# Fitting a nanobody to TsaE

A tyrosine on a β-strand marked this site on Flavobacteriaceae TsaE, a tRNA threonylcarbamoyladenosine biosynthesis protein, and two loops of a 118-residue nanobody met at it. No experiment stood behind the structures or binding outcomes here; all were predictions.

Target: MELIYTEKELQKTANAILAEFSTNIFAFYAPMGAGKTTLIKALVKELGAVDEVSSPTFGLVNEYADTHGNPIAYHFDFYRLKDEMEALDFGLEDYFNVDAYIFMEWPEKIPSLLPDNVIAIKIEILDTTTRKISMV

Starting nanobody: QVQLVESGGGLVQAGGSLRLSCAASGSTSSFVKSGWYRQAPGKERELVAAILLGTGSTYYADSVKGRFTISRDNAKNTVYLQMNSLKPEDTAVYYCAADDLKLKKLYWGQGTQVTVSS

The predicted pose of the binder on its target:
């Protein structure tokens, strides 16, 4: 799967990603400023999440719930993670077993902790408003 | 145990229409996506259309966009594929599928044959 998208096509791109893949664990490989966070927010919106719910894990994970209050997605940002032991300490592996989508920024910070069924997505910057996603 | 049962396939002339149905039985409360796939002889199974159950948002492959419509009836636990302006290239076995987030498993129906004659 390869998609080229602009900012106006962000939600359509999120829809296509969710339609194409049957697994719930996504890892996004991209440079700073590529729009990982904005794409993940579009994915969360496409799943029907209403608002971010506070998380007990000190800014590393954001929880999202559906209209019934059930968790539907978790958004991890590993940019500030020092090492994989910190991820183990906050119980990252337990999140891989919950009934929710998992979206990860900076997955290269946890290379040995990624589950076998992860969907790896690369984001490339083509110009100021244009991105390309592909399967890794 | 979840079961998906397709119906509505058959033989139709080019330009004609068919409506496929996919009835689900069992526990469906954790389904997040339903879709239709097709497989022509000697080809890989391909996604045709999907519906995201949380938002009702739909997805269509480029080859069917504007001709096919996916819809659902929650009261009947049934997903439909309305296929209009059928072409010989649409000839395939059509499978419904549902993605169950709780079990992390994709359920498949048995398939229904669609044959479009020229």
């Amino acid at each position: 799967m390869e998609l080229i998208y602009t900012e106006k096509e962000l939600q359509k791109t999120a829809n296509a990603i969710l339609a194409e893949f049957s697994t719930n664990i996504f890892a996004f490989y991209a440079p700073m400023g590529a729009g990982k966070t904005t794409l993940i927010k579009a994915l969360v919106k496409e799943l029907g999440a209403v608002d971010e719910v506070s998380s007990p894990t000190f800014g590393l994970v954001n929880e999202y719930a559906d209209t019934h209050g059930n968790p539907i997605a978790y958004h991890f940002d590993f940019y500030r993670l020092k090492d994989e032991m910190e991820a183990l300490d906050f119980g990252l592996e337990d999140y891989f077993n919950v009934d929710a989508y998992i979206f990860m920024e900076w997955p290269e910070k946890i290379p040995s902790l990624l589950p076998d069924n992860v969907i790896a997505i690369k984001i490339e910057i083509l110009d100021t408003t244009t991105r390309k996603i592909s399967m890794v | 145990q979840v079961q998906l049962v397709e119906s509505g396939g058959g033989l139709v002339q080019a330009g004609g229409s068919l409506r496929l149905s996919c009835a689900a039985s069992g526990s469906t409360s954790s389904f997040v996506k339903s879709g239709w796939y097709r497989q022509a002889p000697g080809k890989e199974r391909e996604l045709v259309a999907a519906i995201l159950l949380g938002t009702g948002s739909t997805y269509y492959a480029d080859s069917v966009k504007g001709r096919f419509t996916i819809s659902r009836d929650n009261a009947k636990n049934t997903v439909y594929l309305q296929m209009n302006s059928l072409k010989p290239e649409d000839t395939a076995v059509y499978y419904c599928a549902a993605d169950d987030l709780k079990l992390k498993k994709l359920y498949w129906g048995q398939g229904t044959q669609v044959t479009v004659s020229s």

Numbering is sequential along each chain, not an antibody scheme, and residues are the binder's unless labelled as the target's. That tyrosine, target Y101, lay against V32 in CDR1 and L101 in CDR3. K33 hydrogen-bonded to the backbone of target L18, A19 and F21, while CDR2 rested on the target's helices.

## L101F

The L101F candidate looked, in prediction, like a far worse binder than the starting baseline. Phenylalanine kept leucine's partners, target N24, D99, A100 and Y101, but V32 came off target Y101 and K104 off target N97. The larger ring may have shifted how the nanobody sat.

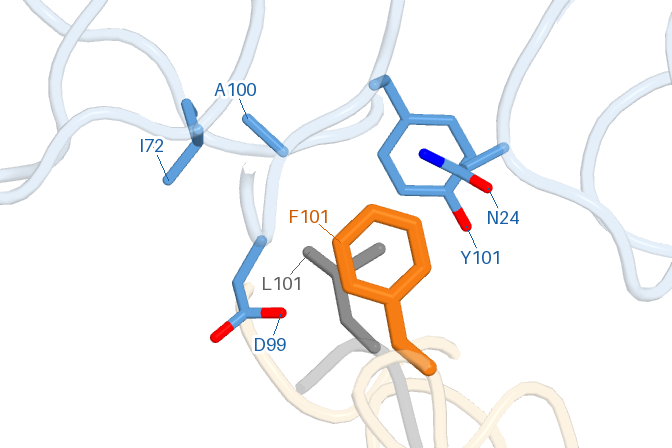
L101F, with the old side chain gray, the new one orange, and target N24, I72, D99, A100 and Y101 blue. These views use one predicted model apiece and draw its polar contacts as dashes; the description keeps to bonds found in a majority of the models.

## D99Y

With D99Y in place, the baseline was predicted to be outperformed. This CDR3 aspartate had touched only target S22. Tyrosine lay along target S22, T23 and N24 and hydrogen-bonded to that asparagine's backbone and side chain. A broad ring with a polar tip probably suited this polar loop, and the mutation was carried forward.

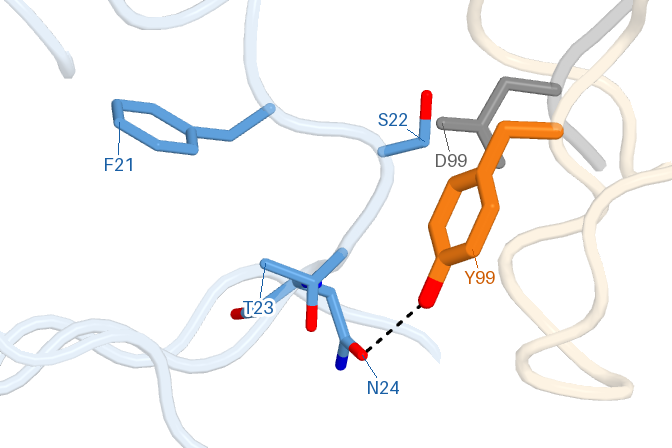
D99Y beside target F21, S22, T23 and N24.

## V32G and L52D

The model said V32G with L52D greatly weakened the interface. Valine had rested on target Y101, and leucine on target L18 and E46, but the candidate could not be placed reliably. Lost packing and a carboxylate near target E46 were both plausible causes.

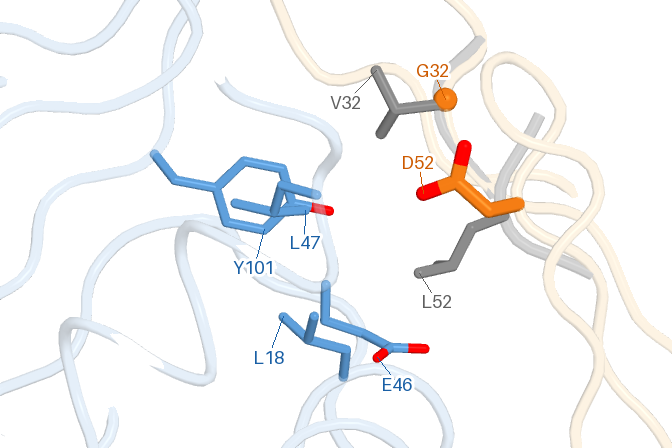
V32G and L52D laid onto the earlier design's pose, with target L18, E46, L47 and Y101.

## S57D and Y59S

Judged against the baseline, S57D with Y59S sharply diminished predicted binding. S57 had hydrogen-bonded to target N15 and E46; aspartate lost those bonds and brought its negative charge close to the glutamate. Y59 had covered target A16 and A19, whereas serine only grazed target N15 and A19. Either change could have been costly.

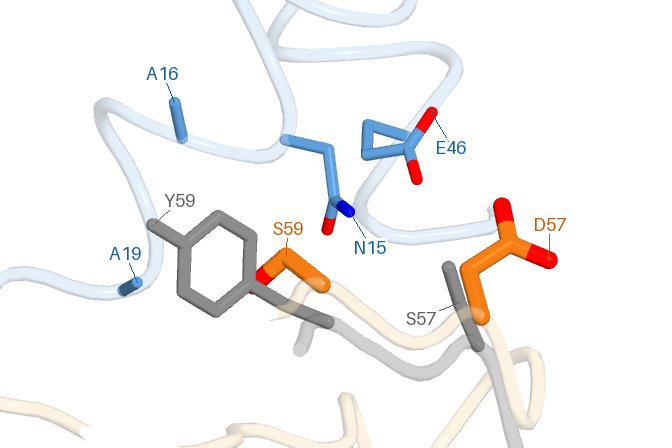
S57D and Y59S with target N15, A16, A19 and E46.

## K102R and L103Y

The K102R and L103Y candidate looked like a better binder in the model, and became the baseline. Arginine leaned on target D99 as lysine had, and neither residue at 103 held a steady contact. Elsewhere, framework L47 gained packing against target E20, and Y59 a hydrogen bond to it. The benefit may have been indirect, and neither mutation could be singled out.

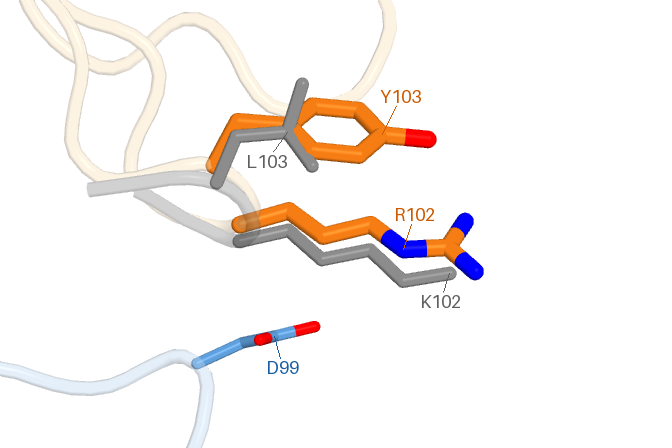
K102R and L103Y with target D99.

## T55S

Had T55S gone ahead, the baseline would have been roughly matched in predicted binding. Serine preserved the hydrogen bond to the backbone of target E46, suggesting that threonine's methyl mattered little, although K33 stopped packing against target A19. The baseline kept threonine.

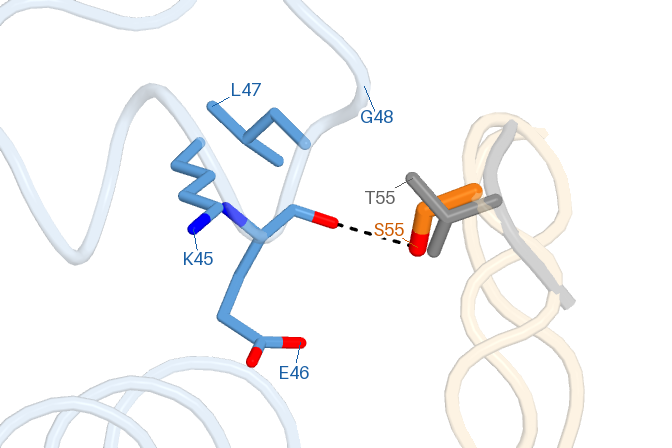
T55S beside target K45, E46, L47 and G48.

## V32G

By the model's account, V32G alone weakened the interface. Glycine scarcely reached target Y101, and K33 traded its backbone bonds to target A19 and F21 for one to target E20. Valine may therefore have both supplied packing and steadied CDR1. The penalty was milder than when L52D came with it, albeit on a different baseline.

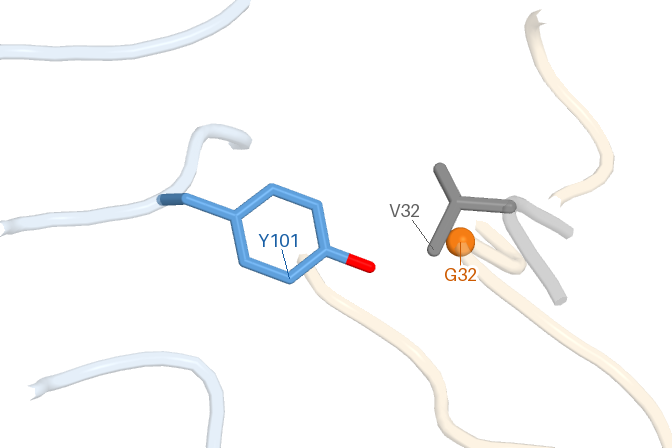
V32G next to target Y101.

## L101E

Relative to the baseline, L101E conferred much poorer predicted binding. Glutamate touched target D99 and hydrogen-bonded to the backbone of target A100, but gave up leucine's packing on target N24 and Y101, while K33 rearranged. A carboxylate probably fitted badly between an aromatic ring and another acid.

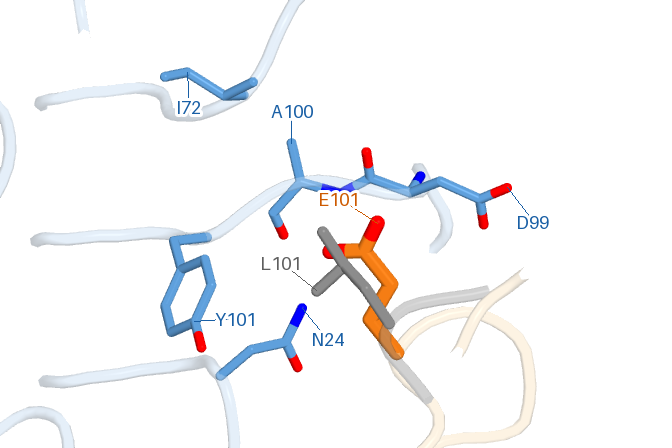
L101E among target N24, I72, D99, A100 and Y101.

## L101H

The L101H candidate looked far worse than the baseline as a predicted binder. No dependable pose emerged to compare with leucine's fit against target N24 and Y101. Together with phenylalanine and glutamate, histidine suggested that this spot needed leucine's shape as well as its hydrophobicity.

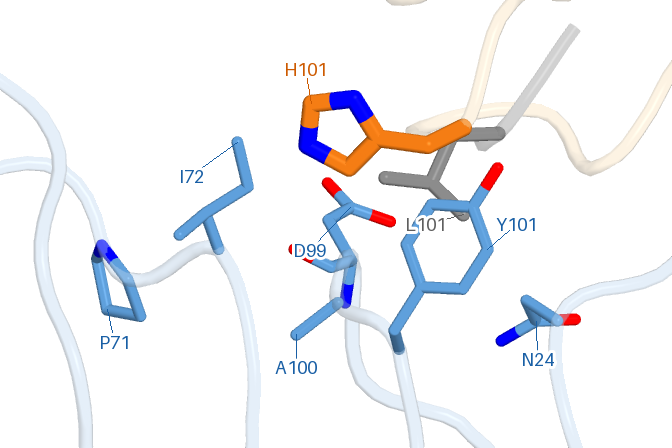
L101H among target N24, P71, I72, D99, A100 and Y101.

## K33R and Y99L

With K33R and Y99L introduced, the baseline was expected to remain much the better binder. Arginine retained lysine's backbone bonds to target L18, A19 and F21 but lost the hydrogen bond to target S22. Leucine touched only that serine, surrendering tyrosine's hold on target T23 and N24, and K104 lost its salt bridge to target D99. Both mutations thinned contact with one loop, so their effects were inseparable.

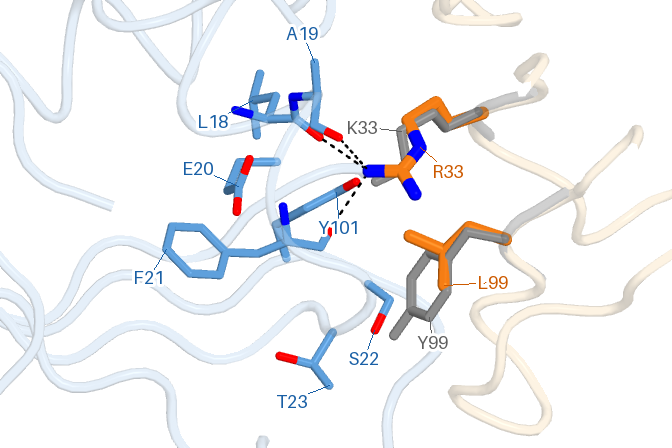
K33R and Y99L with target L18 through T23 and Y101.

## Y59M and Y99L

The model had Y59M with Y99L severely weakening the interface. Y59 had covered target A16 and A19 and bonded to target E20, while Y99 had held target S22 through N24. Neither replacement offered a ring or hydroxyl, but without a trustworthy pose that explanation remained a guess.

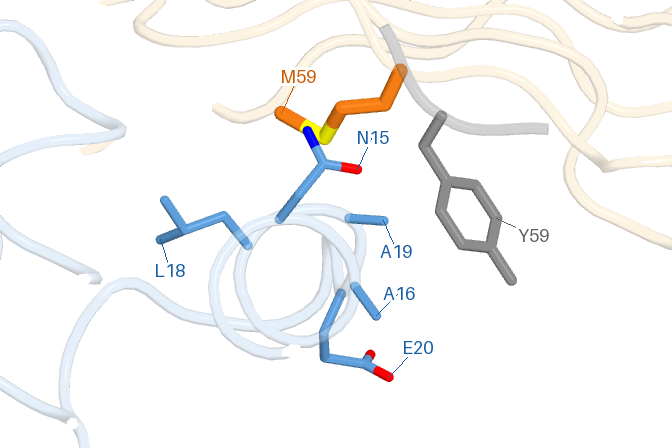
Y59M near target N15, A16, L18, A19 and E20.

## S34M and L52I

Set against the baseline, S34M with L52I conferred improved predicted binding, and both were kept. Residue 34 made no steady contact before or after. Isoleucine stayed on target L18 but dropped leucine's contact with target E46, and Y99 lost its bond to the side chain of target N24. These contacts did not explain the gain.

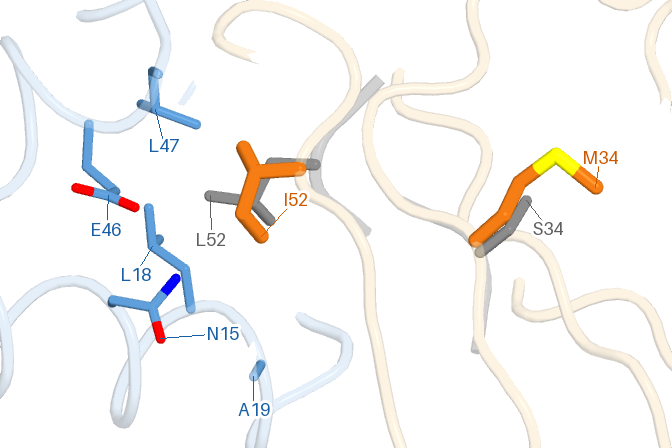
S34M and L52I with target N15, L18, A19, E46 and L47.

## V32M

The V32M candidate looked neither better nor worse in predicted binding, so valine stayed. Methionine likewise rested on target Y101, while K33's packing moved from target A19 to S22. Given glycine's result, this position seemed to need a nonpolar side chain, with some latitude in length.

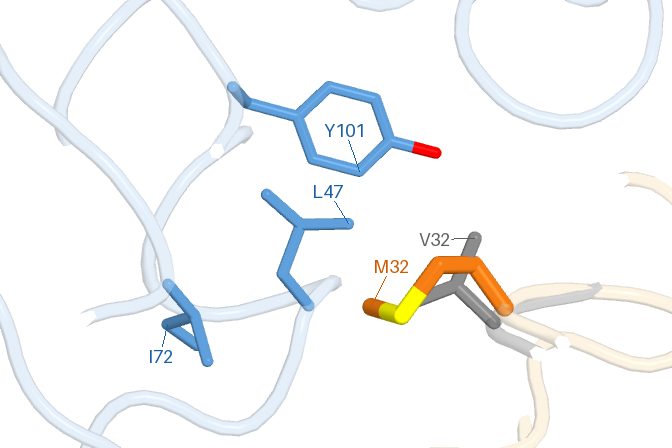
V32M beside target L47, I72 and Y101.

## I52Y and Y59H

Had I52Y and Y59H gone ahead, the baseline would have been the better predicted binder by far. Tyrosine kept isoleucine's contact with target L18 and added backbone bonds to target N15 and A19. Histidine bonded to target N15 but lost Y59's grip on target E20, and K33 and T55 both lost packing. The new hydrogen bonds apparently did not repay the disruption.

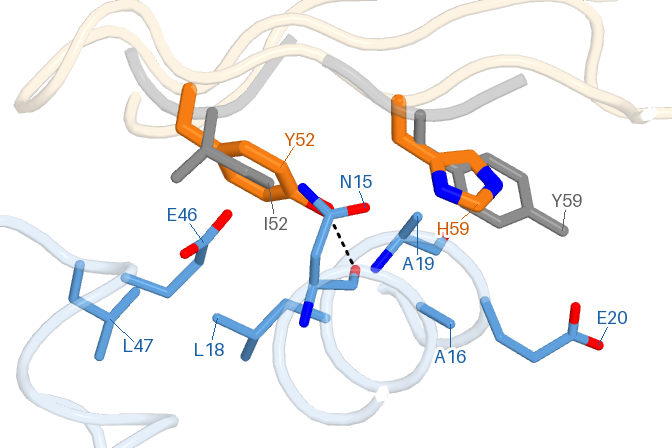
I52Y and Y59H with target N15, L18, A19, E20 and E46.

## T58K and Y59K

The model said T58K with Y59K left the interface much weaker. Residue 58 merely brushed target N15 either way. K59 still lay on target A16 and A19 but, despite its complementary charge, lost tyrosine's contacts with target E20, and S57 let go of target N15. That hinted at position 59, though Y59K was never tried alone.

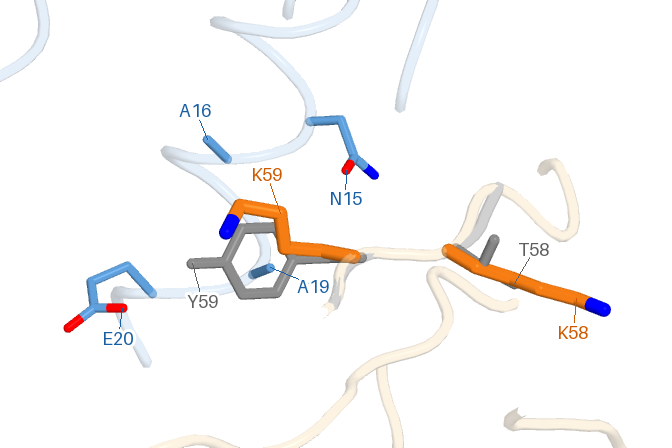
T58K and Y59K near target N15, A16, A19 and E20.

## The resulting nanobody

The best design carried S34M, L52I, D99Y, K102R and L103Y. It was predicted to bind far better than the start, through a confidently modelled interface.

Final sequence: QVQLVESGGGLVQAGGSLRLSCAASGSTSSFVKMGWYRQAPGKERELVAAIILGTGSTYYADSVKGRFTISRDNAKNTVYLQMNSLKPEDTAVYYCAAYDLRYKKLYWGQGTQVTVSS

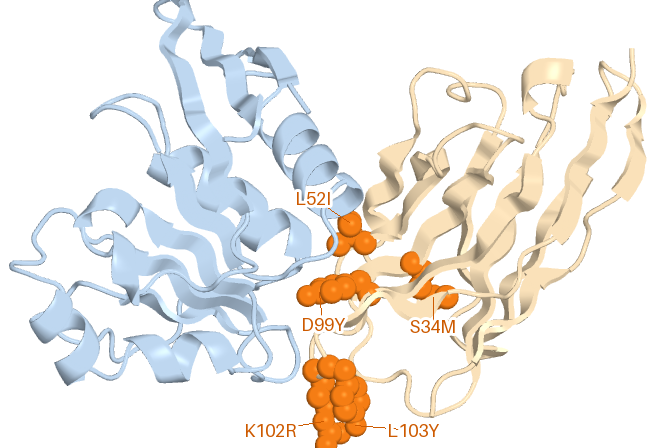
The final complex, with the target pale blue, the binder pale orange and the mutated side chains as orange spheres.

## What this target wanted

The predictions favored leucine at 101 and valine or methionine at 32, both against target Y101, and tyrosine at 99 along target S22 through N24. The best design also retained K33 on the target backbone, an aliphatic residue at 52 on target L18, small hydroxyl side chains at 55 and 57 beside target E46, and Y59 across target A16, A19 and E20. Preferences at 33, 52, 57 and 59 rested on paired mutations, as did any benefit from M34, R102 or Y103.

The predictions disfavored rings or an acid at 101 and glycine at 32. With less certain attribution, they also argued against acids near target E46, a bulky ring at 52, and replacing the tyrosine at 59 or 99.